# Editing a minibinder against a lipocalin-like domain-containing protein

Target, a lipocalin-like domain-containing protein from Allomuricauda: MKKISWALALLIMVTFAACSSDDGPASQNRNMKYELTGNYSGEITVIYSDEGGNQQIAETSSLPWSKSVTIDGDVPVVVLGVGNSVTNPGNEGETTVLKIYSGKRVVEESSVTAISDGYMNFSITYEFD

Starting binder: DVEEFQRFFFEFLRNLAKNGGREAERFYKKIRSLIKRNPGLPKEFEQFQEQAERLLRIFFRRQ

Predicted structure:
Amino acid sequence: MKKISWALALLIMVTFAACSSDDGPASQNRNMKYELTGNYSGEITVIYSDEGGNQQIAETSSLPWSKSVTIDGDVPVVVLGVGNSVTNPGNEGETTVLKIYSGKRVVEESSVTAISDGYMNFSITYEFD
Amino acid sequence: DVEEFQRFFFEFLRNLAKNGGREAERFYKKIRSLIKRNPGLPKEFEQFQEQAERLLRIFFRRQ
């Protein structure tokens, strides 16, 4: 029951928008930033959605890492994912914190803890209205 | 075989939003098979599998 009502509720709420706030809803700001922080010591393969909704790959050996992208209006969802490299993994117990910003607001945040041999694999998503 | 898992998961992510999700679904099935074949993998890999299912639903509005 929790899952189905959100799309319908959005349609109803559009009919009652009499006063606009000075900030638009975070879901409408398409100036996005992907950010990695934490203490993971290995090389990280980063997968992220570009402006057209196609996934791109970056690699970083140092945190923090970030990438700003303005997402085209016809793209319904973005993803930010991380994984260790084959040749330079970090260590068990080290963390990578993933964030997606819409404008200045964090709209998705989570973390992953590396397991044995420094392996990690994790992703987060953000859906636009 | 964690390296193989890593490759399949990256290919899964890469193919989200392509071809109606058919390639992403193929790599998802490879991930499931890999976990089943390797019962010694840490239980954290089950959460990666659940994450992949969620991504398929989100990107292709399945359910």

All structures and binding outcomes here are computed predictions, with nothing measured in an experiment.

## Ala17Met/Phe59Val

The starting binder has no reliable placement, so the contacts of Ala17 in helix 1 and Phe59 in helix 3 are unknown. What does Ala17Met/Phe59Val do?

The modelled interaction gets stronger, and this mutant becomes the parent sequence. Met17 rests against target Pro76, while Val59 has no consistent partner. The new nonpolar contact may help, but either edit could be responsible.

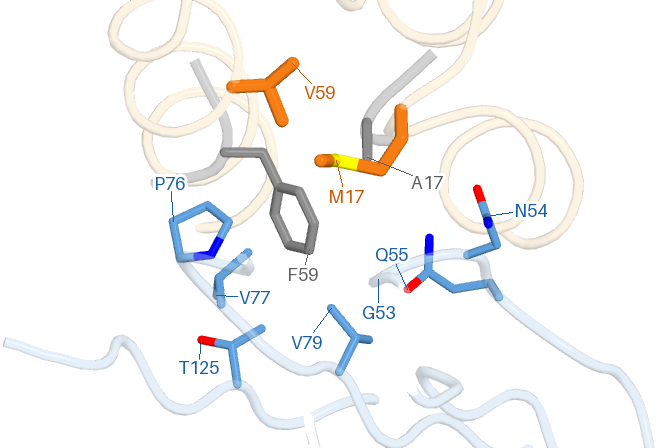
Ala17Met/Phe59Val with target Gln55, Pro76 and Val77, showing old side chains in gray, new ones in orange and target residues in blue. The close-ups each come from a single predicted structure, whose polar contacts are dashed; the text counts only contacts that most of the models share.

## Val2Tyr

Val2, near the start of helix 1, lies against target Tyr119. How does Val2Tyr fare?

It strengthens the modelled interaction and is kept. Tyr2 retains that contact and hydrogen-bonds to the target backbone at Met120 and Asn121. Tyrosine probably suits this spot by offering both a ring for packing and a polar hydroxyl.

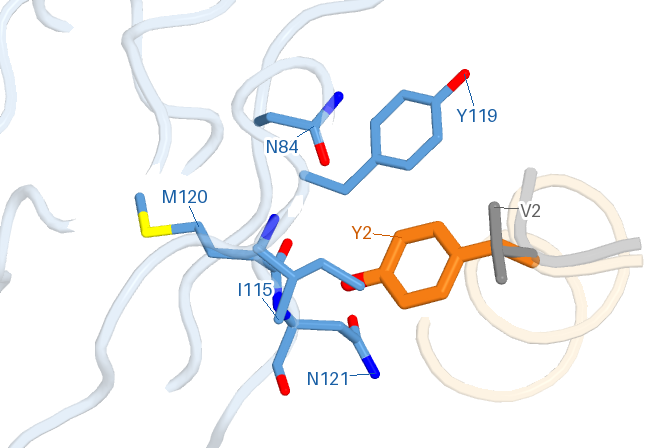
Val2Tyr beside target Tyr119, Met120 and Asn121.

## Tyr2Arg/Leu13Lys/Arg54Tyr

Binder Tyr2 touches target residues 119–121, Leu13 meets target Ile47 and Gln55, and Arg54 grazes target Thr125. What follows from Tyr2Arg/Leu13Lys/Arg54Tyr?

The modelled interaction gets much weaker, so the parent sequence stays. The mutant cannot be placed reliably. Putting charges at two packing positions is a plausible cause, though the edits cannot be separated.

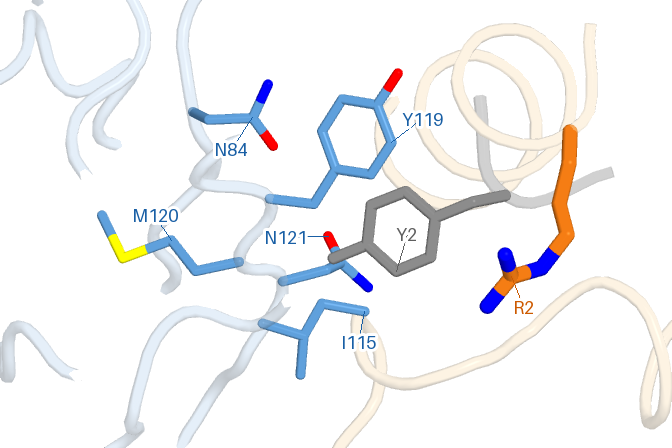
Tyr2Arg, overlaid on the parent's pose, near target Tyr119, Met120 and Asn121.

## Phe60Ala

Phe60, in helix 3, makes no lasting contact with the target. Does Phe60Ala matter?

Yes: the modelled interaction strengthens, and the edit is carried forward. Ala60 also lacks a partner. Elsewhere, target Asn121 gains contacts with binder Phe5, Gln6 and Phe9, while binder Phe48 and Arg62 lose some of theirs. The helices may settle differently, but no direct contact explains the gain.

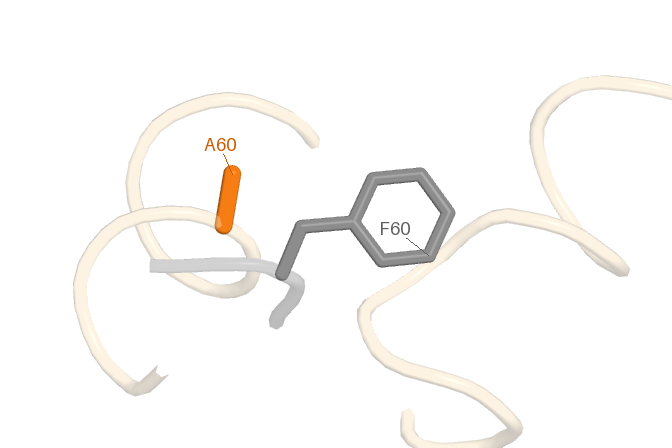
Phe60Ala, with no target residue near enough to draw.

## Phe9Leu

In helix 1, Phe9 lies along a target strand at Asn121, Phe122 and Ser123. What happens with Phe9Leu?

A far weaker modelled interaction results, and the edit is dropped. The binder has no dependable pose. Leucine is also hydrophobic, so the size or flat shape of the ring probably matters.

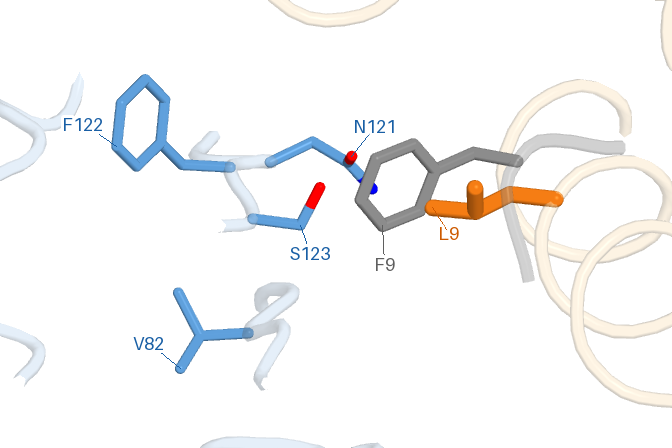
Phe9Leu with target Val82, Asn121, Phe122 and Ser123.

## Arg62His

Arg62, at the end of helix 3, leans on Pro76 in a target loop. What does Arg62His change?

The modelled interaction grows stronger, and His62 joins the parent sequence. It touches the same proline, so the contacts leave the gain unexplained. A compact ring may fit there better than a long, flexible chain.

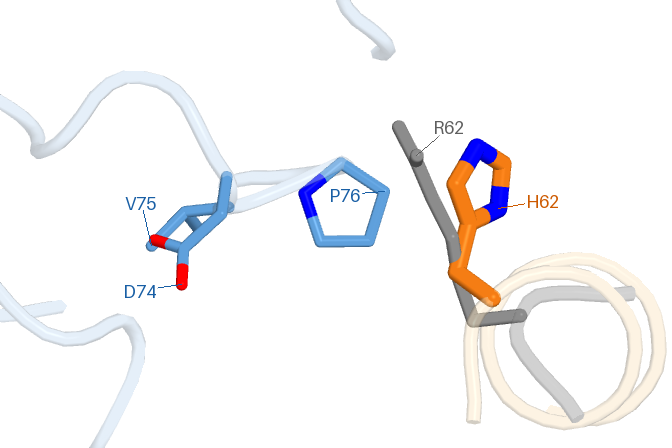
Arg62His near target Asp74, Val75 and Pro76.

## Phe10Ile

Phe10, in helix 1, covers target Thr45, Ile47, Val82 and Gly83. How does Phe10Ile compare?

It weakens the modelled interaction sharply and is discarded. Ile10 reaches only target Ile47, and binder Gln6 loses its hydrogen bond to the backbone of target Met120. A short, branched side chain seems unable to fill this space.

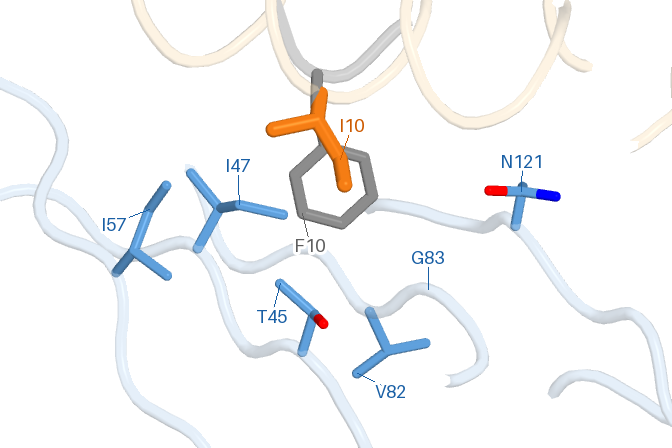
Phe10Ile among target Thr45, Ile47, Val82 and Gly83.

## Phe10Arg

With Phe10 still covering that patch, what does the longer side chain of Phe10Arg do?

The modelled interaction is much weaker, and Phe10 stays. Arg10 lies against target Ile47 and Ile57, while binder Arg54 gains a hydrogen bond to target Thr125. Holding a charge beside these hydrophobic side chains is probably costly.

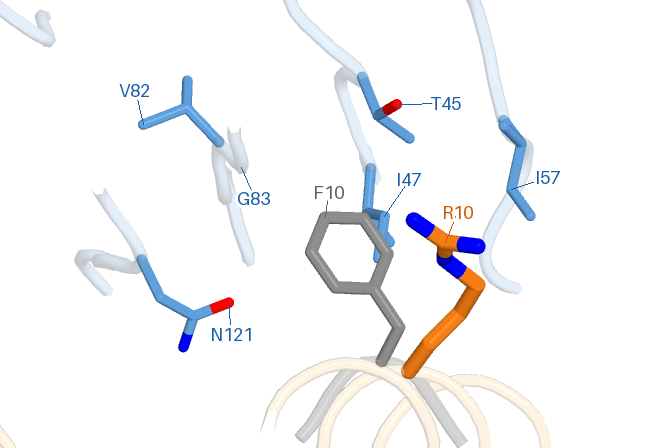
Phe10Arg with target Thr45, Ile47, Ile57 and Val82.

## Phe9Trp/Arg14His/Leu55Phe

Binder Phe9 contacts target residues 121–123, Arg14 skims target Ile47, Gln55 and Ile57, and Leu55 sits on target Val77, Val79 and Thr125. What comes of Phe9Trp/Arg14His/Leu55Phe?

Together they greatly weaken the modelled interaction, and none is kept. No trustworthy pose emerges. Larger rings at binder positions 9 and 55 may crowd the interface, but no single edit can be blamed.

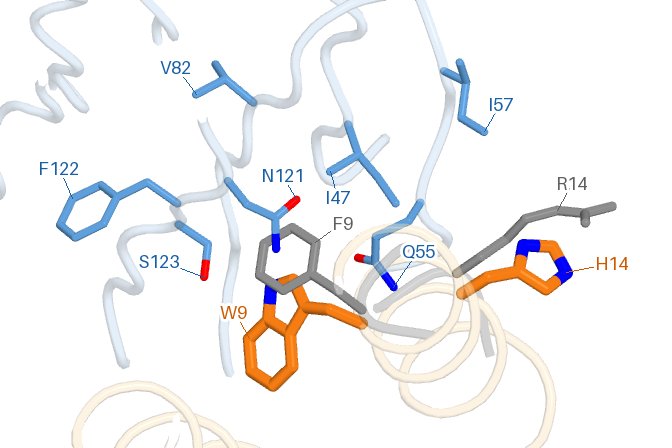
Phe9Trp/Arg14His, overlaid on the parent's pose, near target Ile47, Ile57 and Phe122.

## Leu13Ile

Leu13, in helix 1, touches target Ile47 and Val79, and its backbone hydrogen-bonds to target Gln55. Does swapping isomers with Leu13Ile make a difference?

The modelled interaction becomes far weaker, so leucine remains. Ile13 still meets Ile47 and Val79, but the hydrogen bond disappears, the binder shifts, and its Leu55 leaves target Val79. Branching closer to the backbone may disturb how the helix sits.

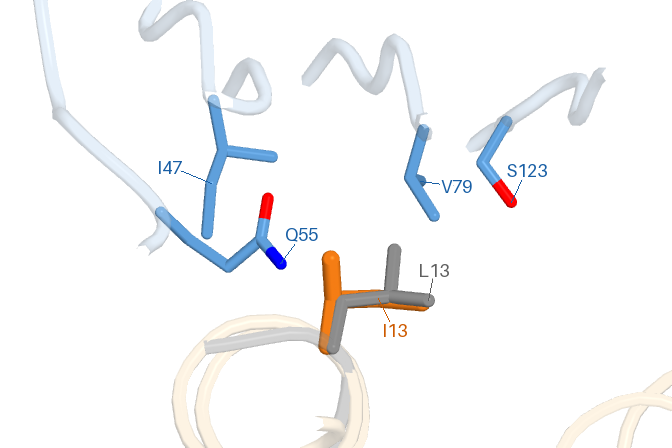
Leu13Ile, with the parent overlaid on the new pose, beside target Ile47, Gln55 and Val79.

## Leu55Tyr

From helix 3, Leu55 contacts target Val77, Val79 and Thr125. What is the effect of Leu55Tyr?

This mutant has a much weaker modelled interaction and is set aside. Tyr55 keeps Thr125 and hydrogen-bonds to target Ser123, but loses both valines, and helix 1 loses contacts too. The new bond apparently cannot repay the lost hydrophobic fit.

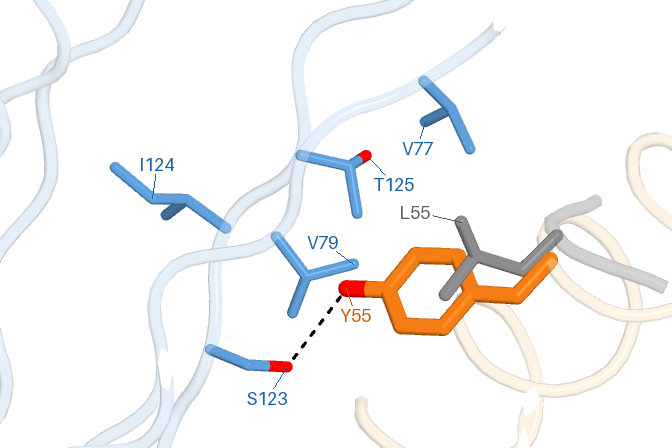
Leu55Tyr with target Val77, Val79, Ser123 and Thr125.

## Arg14Tyr

Arg14, in helix 1, only brushes target Ile47, Gln55 and Ile57. Where does Arg14Tyr lead?

It gives a stronger modelled interaction and a new parent sequence. Tyr14 settles against target Ile57, and binder Gln51 gains contact with target Ser123. An aromatic ring likely matches the isoleucine better than a charged group does.

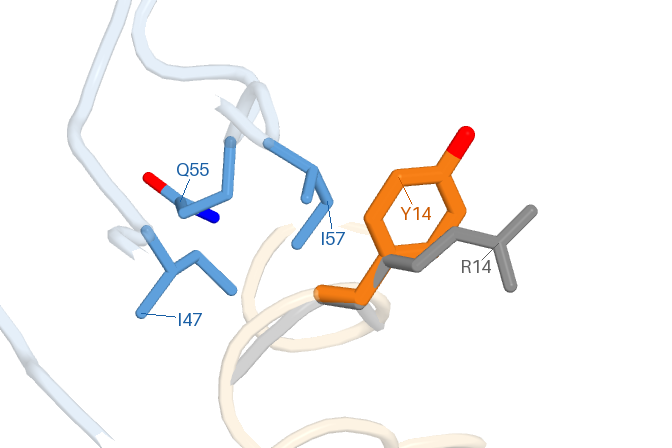
Arg14Tyr beside target Ile47, Gln55 and Ile57.

## Leu16Met/Glu44Val/Phe48Trp

Leu16 in helix 1 lightly touches target Gln55 and Val79. In helix 3, Glu44 grazes target Ile115 and Asn121, and Phe48 grazes target Ser123. How does Leu16Met/Glu44Val/Phe48Trp turn out?

The modelled interaction gets stronger, and all three edits are kept. Met16 lies against target Gln55, Val77 and Val79, and Val44 against target Ile115. Trp48 covers target Phe122 and Ser123, hydrogen-bonding to the serine. Fuller packing probably helps, though each edit's share is unknown, and binder Tyr2 also gains contact with target Asn84.

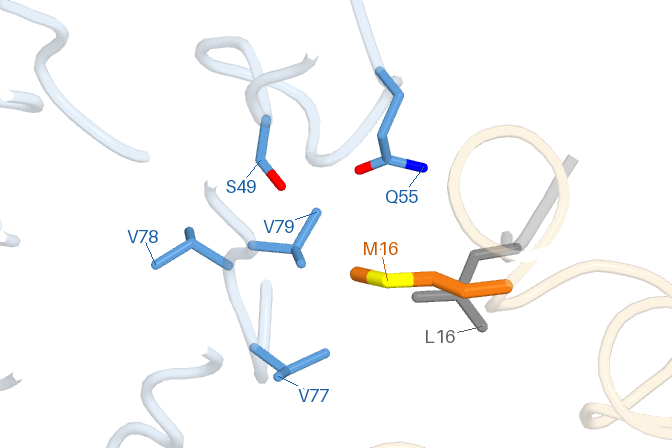
Leu16Met with target Gln55, Val77 and Val79.

## Phe10Met

Binder Phe10 now touches target Thr45, Ile47 and Gly83. What does Phe10Met bring?

The modelled interaction is about unchanged, and the parent sequence keeps Phe10. Met10 contacts target Ile47 and Ile57, as arginine did, but without a charge. Although the parent has changed since those earlier mutants, the comparison suggests a need for a nonpolar side chain with more reach than isoleucine.

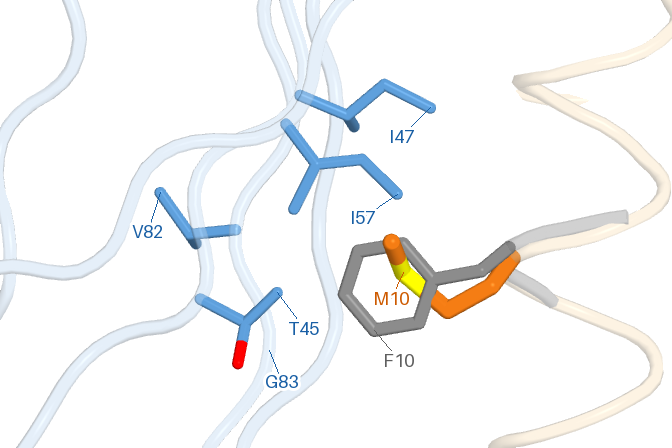
Phe10Met among target Thr45, Ile47, Ile57 and Gly83.

## Tyr2Arg/Phe10Gln

Binder Tyr2 rests on target Asn84 and Tyr119 and hydrogen-bonds to Asn84 and Asn121, while Phe10 covers the patch around target Ile47. What about Tyr2Arg/Phe10Gln?

The pair makes the modelled interaction far weaker and is dropped. The binder's placement becomes uncertain. Trading rings for strongly polar chains probably removes useful packing, but neither edit is tested alone.

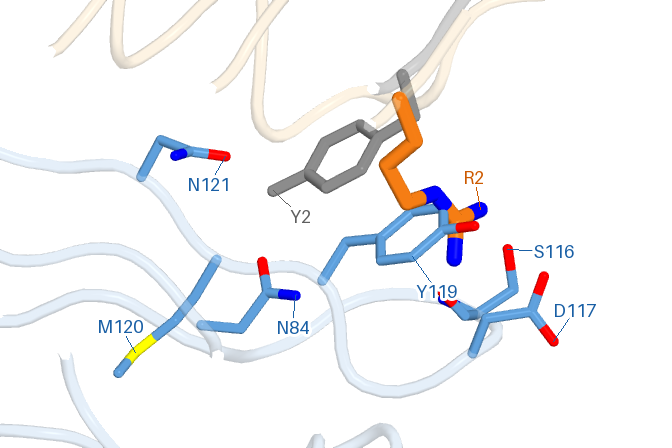
Tyr2Arg, overlaid on the parent's pose, with target Asn84, Tyr119 and Asn121.

## Phe9Ala

Binder Phe9 now sits against target Val82, Asn121 and Phe122. How does the complex respond to Phe9Ala?

Its modelled interaction weakens greatly, and Phe9 is retained. Ala9 scarcely reaches target Asn121, and binder Trp48 loses target Phe122. As with leucine, a smaller side chain seems unable to replace the ring.

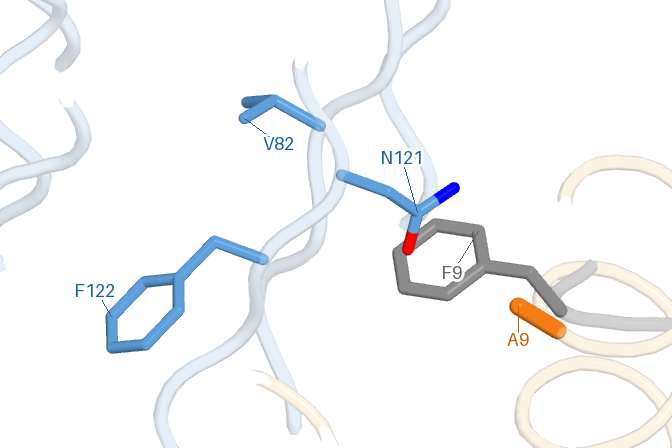
Phe9Ala beside target Val82, Asn121 and Phe122.

## What the predictions favor

The best design overall is the Leu16Met/Glu44Val/Phe48Trp mutant, which also inherits Val2Tyr, Arg14Tyr, Ala17Met, Phe59Val, Phe60Ala and Arg62His: DYEEFQRFFFEFLYNMMKNGGREAERFYKKIRSLIKRNPGLPKVFEQWQEQAERLLRIVARHQ

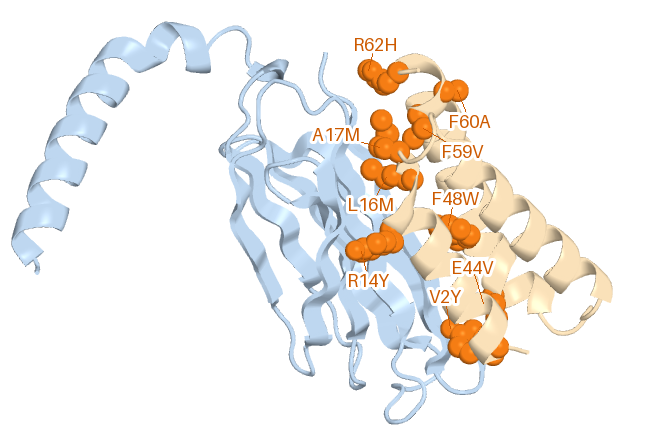
The final complex, with the target pale blue, the binder pale orange and side chains that differ from the start as orange spheres.

The predictions favor a binder that lays closely fitted hydrophobic side chains from helices 1 and 3 across the target's strands. The sensitive binder positions call for phenylalanine at 9, phenylalanine or methionine at 10, and leucine at 13 and 55.

Around them, the predictions favor Tyr2 beside target Asn84 and Tyr119, Tyr14 near target Ile47 and Gln55, and His62 on target Pro76. Met16, Val44 and Trp48 are favored as a group, and alanine is preferred to phenylalanine at 60, outside the contact surface. In the final model, binder Arg54 and Arg61 also form salt bridges with target Glu108 and Glu127, respectively, though their contribution is not isolated.

The predictions argue against shrinking Phe9, putting isoleucine at 10 or 13, placing arginine at 10, or exchanging Leu55's hydrophobic packing for a tyrosine's hydrogen bond.